Nanobody mutations against a TfoX N-terminal domain-containing protein

A leucine on one of the target's helices is the landmark of this site, with framework and CDR2 side chains of the starting nanobody gathered around it. The target is a TfoX N-terminal domain-containing protein from Asticcacaulis, possibly just one domain of it. All structures and outcomes here come from computation, and none has been measured.

Target sequence: MAYSDVTAMKVRDALGAVDISEKQMMGGLVFLINGNMTVSIKTLKTGVEQFMFRPGKDREDEALTIPGTRPMIHGGRRMTGFLFIDADDCDDVAFTQLLTMSRGFALLLPPK

Starting nanobody: QVQLVESGGGLVQAGGSLRLSCAASGRTSGIEVMGWFRQAPGKEREIVGAIYFDSNSTYYADSVRGRVTISRDYAQNTVYLQMNSLKPEDTAVYYCAAHQFVVDPVTGKPKLYTYWGQGTQVTVSS

Structure prediction before any mutation:
Amino acid sequence: MAYSDVTAMKVRDALGAVDISEKQMMGGLVFLINGNMTVSIKTLKTGVEQFMFRPGKDREDEALTIPGTRPMIHGGRRMTGFLFIDADDCDDVAFTQLLTMSRGFALLLPPK
Amino acid sequence: QVQLVESGGGLVQAGGSLRLSCAASGRTSGIEVMGWFRQAPGKEREIVGAIYFDSNSTYYADSVRGRVTISRDYAQNTVYLQMNSLKPEDTAVYYCAAHQFVVDPVTGKPKLYTYWGQGTQVTVSS
């Protein structure tokens, strides 16, 4: 299981306390609002730290205008509504934009 | 605290149109998303659509995509749901919801609040 404690604290501080949970999964740490994945962090074997954000399919193209973001492709299939960005490319402005989009989308989903 | 009041529900023939309104009042600063959910008898509440306040981007559930439009009146803190080509399966109680993100002035930490309206009945007859 690989993720930075410093980066985890940054995400916790930005999301606040209410109805936020965390799960270790997918080789990293996933943050959930009412049980719905919002953002995750992971340190790859290369040492690169990576965010995954979930702006949702209707805002994915908007989110992809942020430099350094890339669509999530798994097994030759695009996972719509998700994107990733390396932490080194994700300054505070990009982080806030992507988290705001992802927070807003998670709140539209039924609680789990 | 935010109060949400829905209006515009009623009885309409299949194929018809209806416009719902949701007026937000109170301490509305920090609202980031407003949207519409619906609940038919014996079913779980489901998202219909929402509008994001930062960009006016919209989200629509697949079941209504192409038949509904959400718009916003900035001056009145009011969100509208225009529903067209209505079907009997659109019959439900429609609820407005708002998500508010504010920084607690005492703790300096963000708080996330969700508010619900009382609901308005939409009935689509065949």

Numbering runs sequentially along each chain, with no antibody scheme. The landmark is target Leu108, with Gly104, Phe105 and Leu107 beside it and the charged Lys57, Asp58, Arg59, Glu62 and Arg103 nearby. Each round mutates the best design so far and is compared with it.

Round 1. Lys111→Arg with Leu112→Val, both in CDR3, improves predicted binding, and both are kept. Lys111 has no stable contact, while arginine just reaches target Ala17. Leu112 rests against target Leu107, whereas the shorter valine brushes Leu15, Val18, Arg103 and Leu107. These light contacts do not clearly explain the gain or show which mutation supplies it.

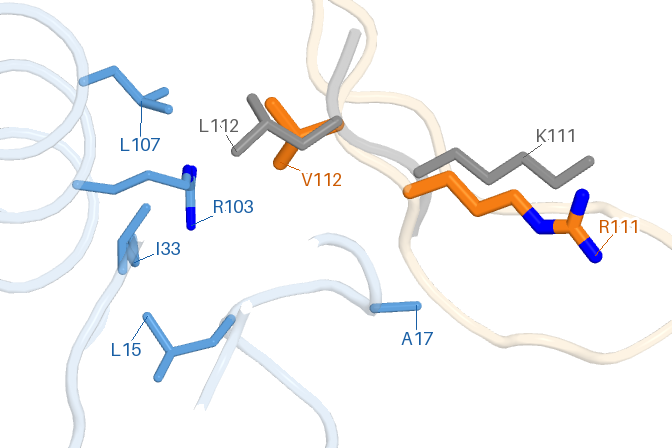
Leu112→Val and Lys111→Arg near target Leu15, Ala17, Arg103 and Leu107, with old side chains gray, new ones orange and target residues blue. In every panel, a dashed line is a polar contact in that particular model; the description keeps to bonds found in a majority of the models.

Round 2. Tyr52→Asn in CDR2 with Phe101→Leu in CDR3 scores far below the best design so far. Tyr52 lies against target Arg59, Gly104 and Leu108, and Phe101 against Arg103. The variant has no reliable pose, so its contacts are unknown. Asparagine probably cannot cover the surface that tyrosine does, though the two mutations cannot be separated.

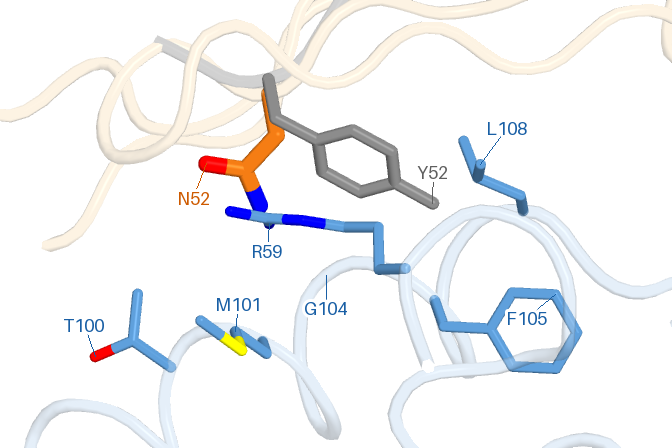
Tyr52→Asn, laid onto the earlier design's pose, near target Arg59, Gly104 and Leu108.

Round 3. Ala50→Val with Ser55→Arg, both in CDR2, is expected to hurt a great deal. Ala50 touches target Leu108, and Ser55 hydrogen-bonds to target Arg59 and Glu62. The model cannot place the variant with confidence. Valine may crowd the leucine, or arginine may be too long and too positive beside Arg59.

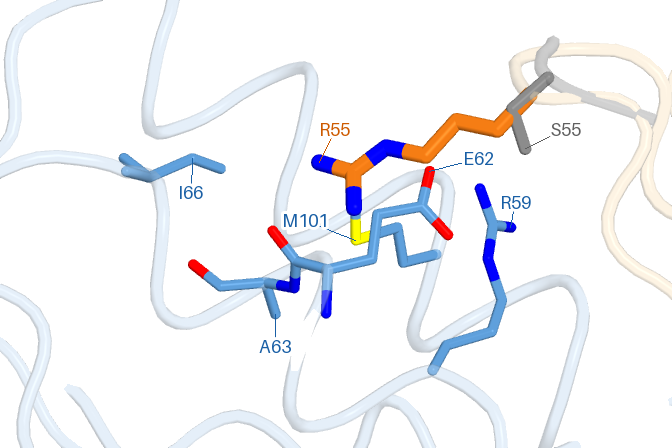
Ser55→Arg, overlaid on the earlier pose, with target Arg59 and Glu62.

Round 4. With Asp54→Trp in CDR2 and Phe101→Trp, the nanobody is much less likely to bind, by the model. Asp54 forms a salt bridge with target Arg59, although it also sits near the like-charged Glu62. No dependable complex emerges. Tryptophan cannot make that bridge, a plausible cost, but the larger ring by target Arg103 could also contribute.

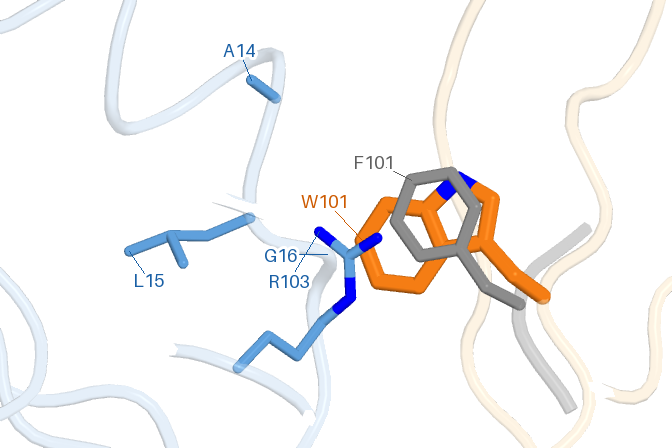
Phe101→Trp, overlaid on the earlier pose, with target Ala14, Leu15 and Arg103.

Round 5. Phe101→Glu alone underperforms badly in silico. Swapping a ring that leans on target Arg103 for an acid might seem to offer a salt bridge, yet the pose becomes uncertain. Binder Glu32 already pairs with that arginine, so a second negative charge may be unwelcome here.

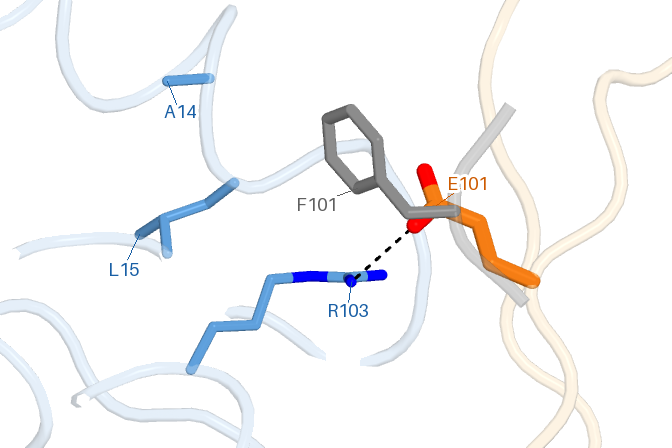
Phe101→Glu beside target Ala14, Leu15 and Arg103.

Round 6. Asp54→Tyr with Ser55→Gly sharply reduces predicted binding. Together these CDR2 mutations remove the charge that pairs with target Arg59 and the hydroxyl that bonds to Arg59 and Glu62. No trustworthy pose remains, which suggests that this polar network matters without showing which part matters more.

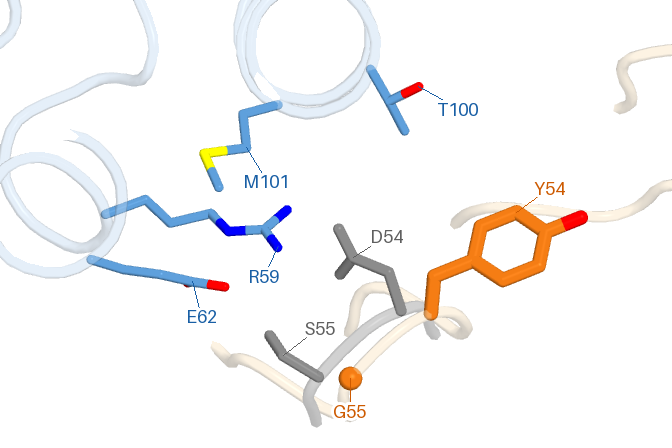
Asp54→Tyr and Ser55→Gly near target Arg59 and Glu62.

Round 7. His99→Asn with Pro110→Ala, both in CDR3, scores well below the best design so far. His99 lies against target Leu107 and hydrogen-bonds to its backbone. Pro110 nestles against target Asp13, Ala14 and Gly16, with a main-chain hydrogen bond to Ala17. The variant's placement is unresolved. Less cover for the leucine or a floppier loop could be responsible.

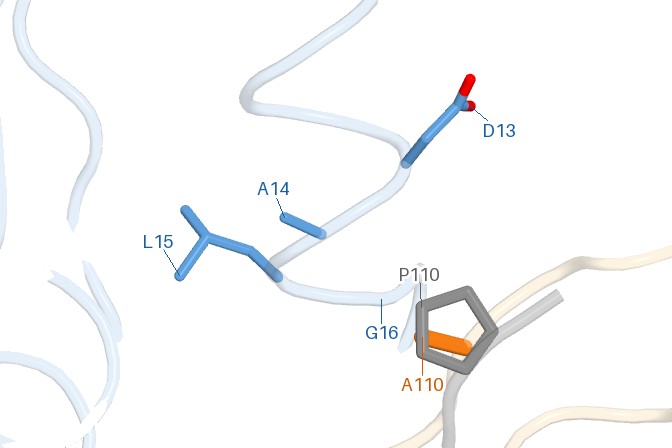
Pro110→Ala next to target Asp13, Ala14, Leu15 and Gly16.

Round 8. Glu32→Ser in CDR1 with Val112→Tyr is expected to hurt severely. Glu32 makes a salt bridge to target Arg103, and Val112 grazes target Leu15, Val18, Arg103 and Leu107. The model finds no convincing arrangement for the variant. Serine gives up the charge pair, and tyrosine may be too bulky for the space around valine.

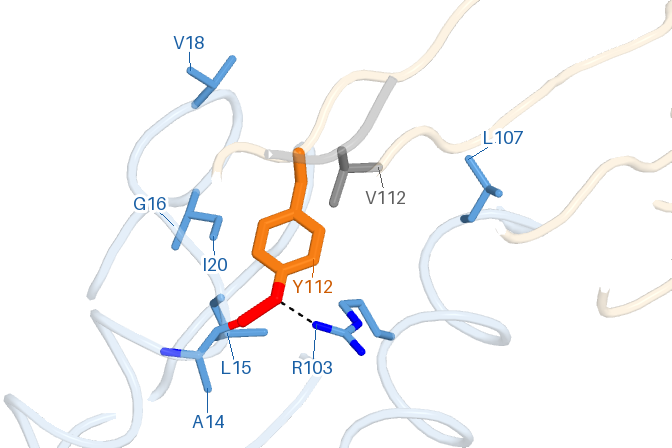
Val112→Tyr among target Leu15, Val18, Arg103 and Leu107.

Round 9. Thr58→Val in CDR2 with Phe101→Tyr falls far short in silico. Binder Thr58 only skims target Asp58, and Phe101 rests on target Arg103. Both swaps look conservative, one removing a hydroxyl and the other adding one, yet the pose is no longer reliable. The earlier contacts do not explain so large a drop.

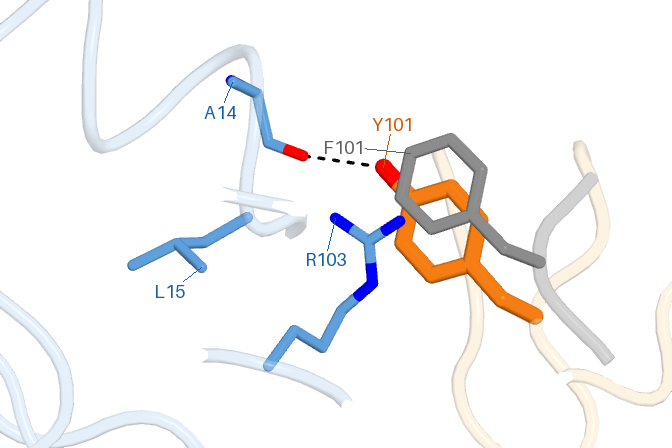
Phe101→Tyr beside target Ala14, Leu15 and Arg103.

Round 10. Glu32→Leu with Tyr52→Asp leaves the design far less likely to bind, by the model. Leucine cannot pair with target Arg103, and aspartate replaces the ring spanning target Arg59, Gly104 and Leu108. No credible pose results. Any attraction between the new acid and Arg59 apparently fails to make up for these losses.

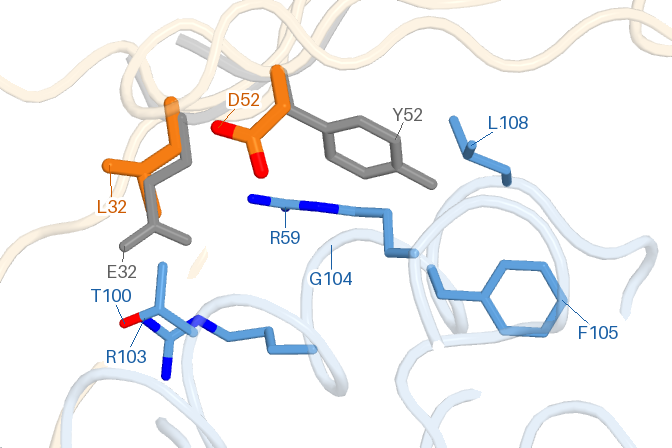
Tyr52→Asp and Glu32→Leu, overlaid on the earlier pose, near target Arg59, Arg103, Gly104 and Leu108.

Round 11. Val33→Thr in CDR1 with Ser57→Gly in CDR2 reduces predicted binding. Threonine grazes target Leu108 just as valine does. Ser57 touches target Arg59 and hydrogen-bonds to Glu62, while glycine holds no lasting contact, and binder Ser55 loses its own bond to Glu62. That points toward the glycine, although neither mutation is tested alone.

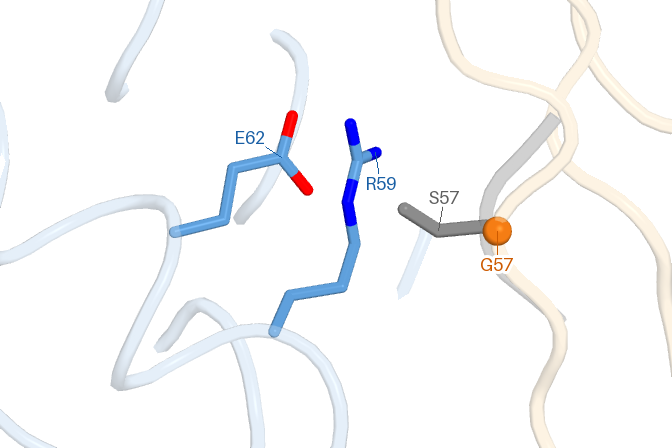
Ser57→Gly with target Arg59 and Glu62.

Round 12. Tyr59→Arg in CDR2 with Pro110→His underperforms by a wide margin in silico. Binder Tyr59 covers target Phe105 and Leu108, and Pro110 fits against the stretch from target Asp13 to Ala17. The variant cannot be positioned with any certainty. Arginine probably suits the hydrophobic patch poorly, and histidine may disturb the loop's shape.

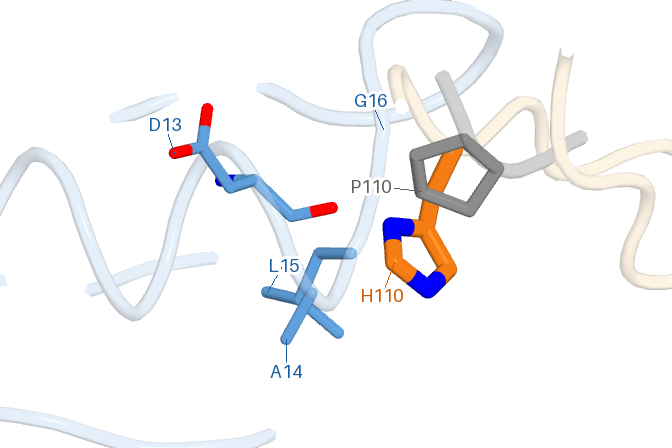
Pro110→His next to target Asp13, Ala14, Leu15 and Gly16.

Round 13. His99→Phe scores above the best design so far and is carried forward. Phenylalanine keeps the contact with target Leu107 while giving up the hydrogen bond to its backbone, so a nonpolar ring seems worth more here than that bond. Elsewhere, binder Val33 settles against target Gly104, and binder Tyr60 gains a backbone hydrogen bond to target Asp58. Binder Asp54 is no longer close to target Glu62, and Pro110 loses touch with target Ala14. These shifts may contribute too.

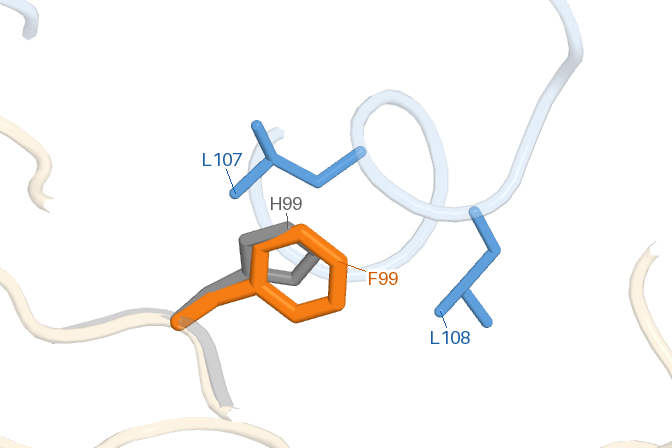
His99→Phe beside target Leu107 and Leu108.

Round 14. Phe99→Pro greatly reduces predicted binding. The aromatic ring against target Leu107 is gone, and the model settles on no clear pose. Proline has little reach and constrains the backbone at the base of CDR3, so both packing and loop shape may suffer.

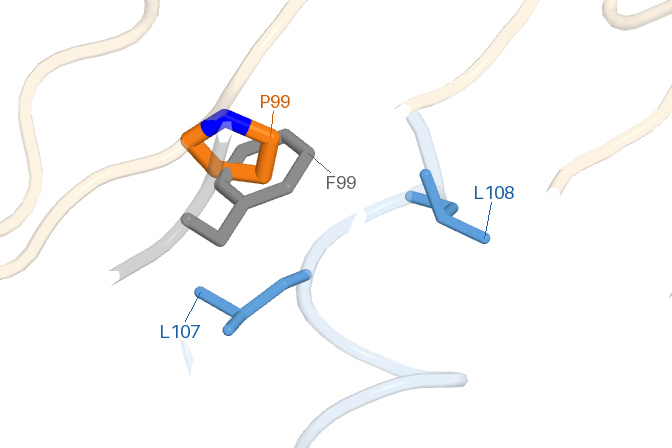
Phe99→Pro beside target Leu107 and Leu108.

Round 15. Glu32→Val with Val33→Tyr is expected to do considerable harm. Glu32 pairs with target Arg103, and Val33 now lies against target Gly104. The variant's binding mode is undetermined. Valine forfeits the salt bridge, and since glycine lets a partner approach the helix closely, there may be no room for tyrosine.

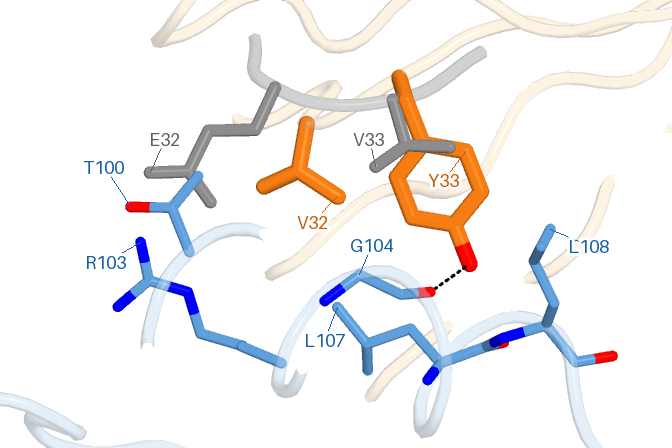
Val33→Tyr and Glu32→Val near target Arg103, Gly104, Leu107 and Leu108.

Round 16. Tyr52→Asp with Arg111→His scores far below the best design so far. At this stage Tyr52 contacts target Arg59, Gly104, Phe105 and Leu108, and Arg111 lies against target Val18. No reliable complex is predicted. The missing tyrosine is the likelier cause, as it also features in rounds 2 and 10, though always with another mutation.

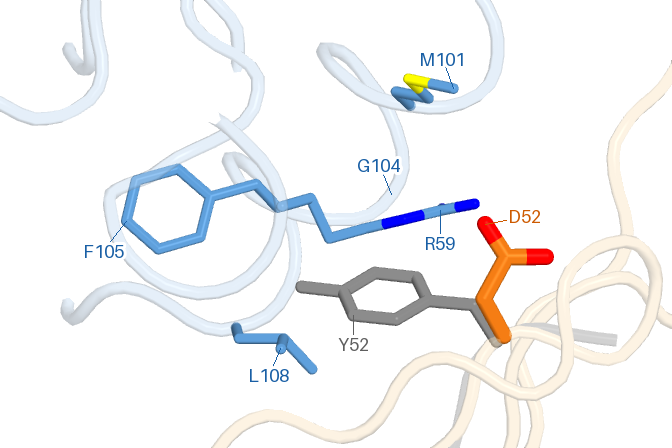
Tyr52→Asp, overlaid on the earlier pose, near target Arg59, Gly104, Phe105 and Leu108.

Round 17. Met34→Ile in CDR1 with Phe101→Asn outperforms the best design so far in silico, and both are kept. Neither methionine nor isoleucine has a persistent target contact, and asparagine only brushes target Arg103, where phenylalanine lay against it. The contacts do not explain the gain. Isoleucine might support the loop from within, or a small neutral amide might suit position 101. Either way, the ring there is dispensable in this combination.

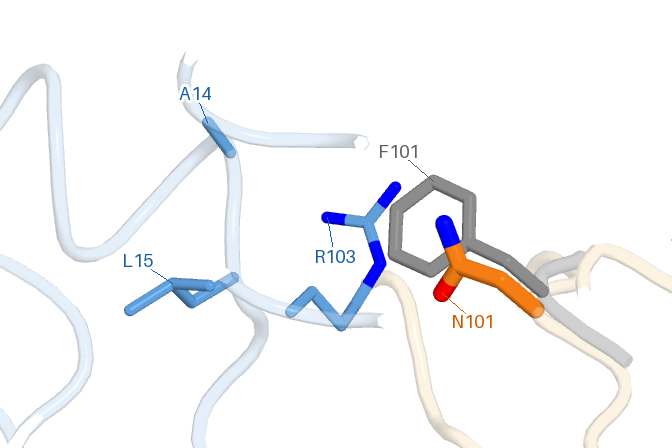
Phe101→Asn beside target Ala14, Leu15 and Arg103.

Round 18. Asp54→Glu makes the design much less likely to bind, by the model. The salt bridge to target Arg59 survives, but the longer side chain brings its negative charge close to target Glu62. Repulsion may contribute, although Asp54 has a similar proximity in earlier designs, so it may not account for the whole drop.

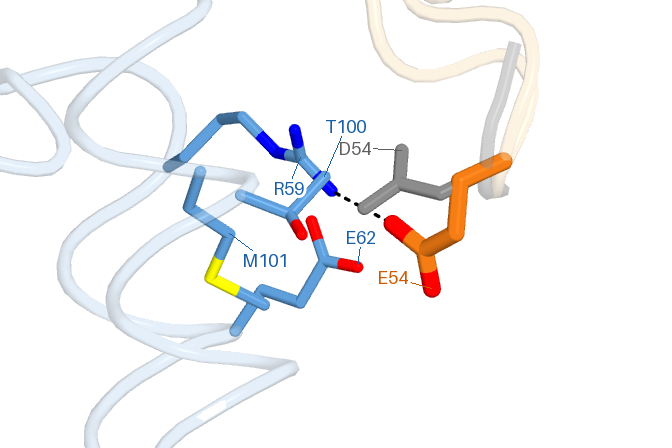
Asp54→Glu with target Arg59 and Glu62.

The best design overall is the one from round 17, carrying Met34→Ile, His99→Phe, Phe101→Asn, Lys111→Arg and Leu112→Val. It scores far above the starting nanobody, and its interface is predicted with confidence.

Final nanobody: QVQLVESGGGLVQAGGSLRLSCAASGRTSGIEVIGWFRQAPGKEREIVGAIYFDSNSTYYADSVRGRVTISRDYAQNTVYLQMNSLKPEDTAVYYCAAFQNVVDPVTGKPRVYTYWGQGTQVTVSS

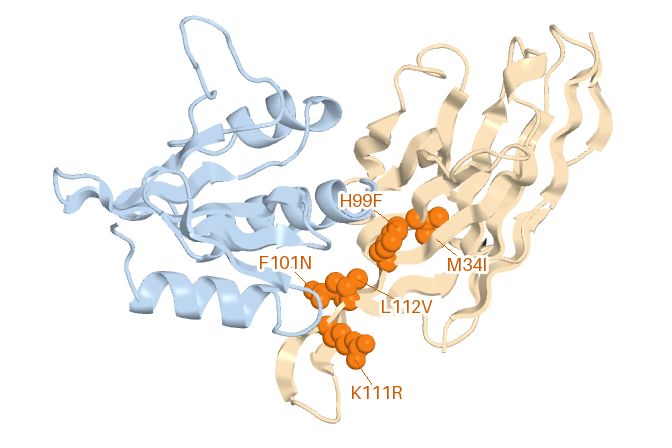
The whole final complex, with the target pale blue, the binder pale orange and side chains that differ from the start as orange spheres.

The predictions favor a binder that covers the target's hydrophobic helix face. Target Leu108 is enclosed by binder Phe37, Ile47, Ala50, Tyr52 and Tyr59, with the tyrosines also reaching target Gly104 and Phe105, respectively. Binder Val33 sits against target Gly104, and Arg111 against target Val18. Target Leu107 meets Val112 and Phe99, and the preference for phenylalanine over histidine or proline at 99 is shown by single mutations.

Around that patch, the model favors polar groups with the right charge and reach. Binder Glu32 pairs with target Arg103, Asp54 with target Arg59, and Ser55 and Ser57 hydrogen-bond to target Glu62. In the framework, Asp62 pairs with target Lys57 and Arg65 with target Asp58, though neither is tested by mutation.

The clearest things to avoid, by these predictions, are glutamate at binder position 54 or 101 and proline at 99. Paired mutations also argue, less directly, against removing Glu32, Pro110, either interface tyrosine or the serine hydroxyls at 55 and 57, and against adding bulk at 33, 50 or 112.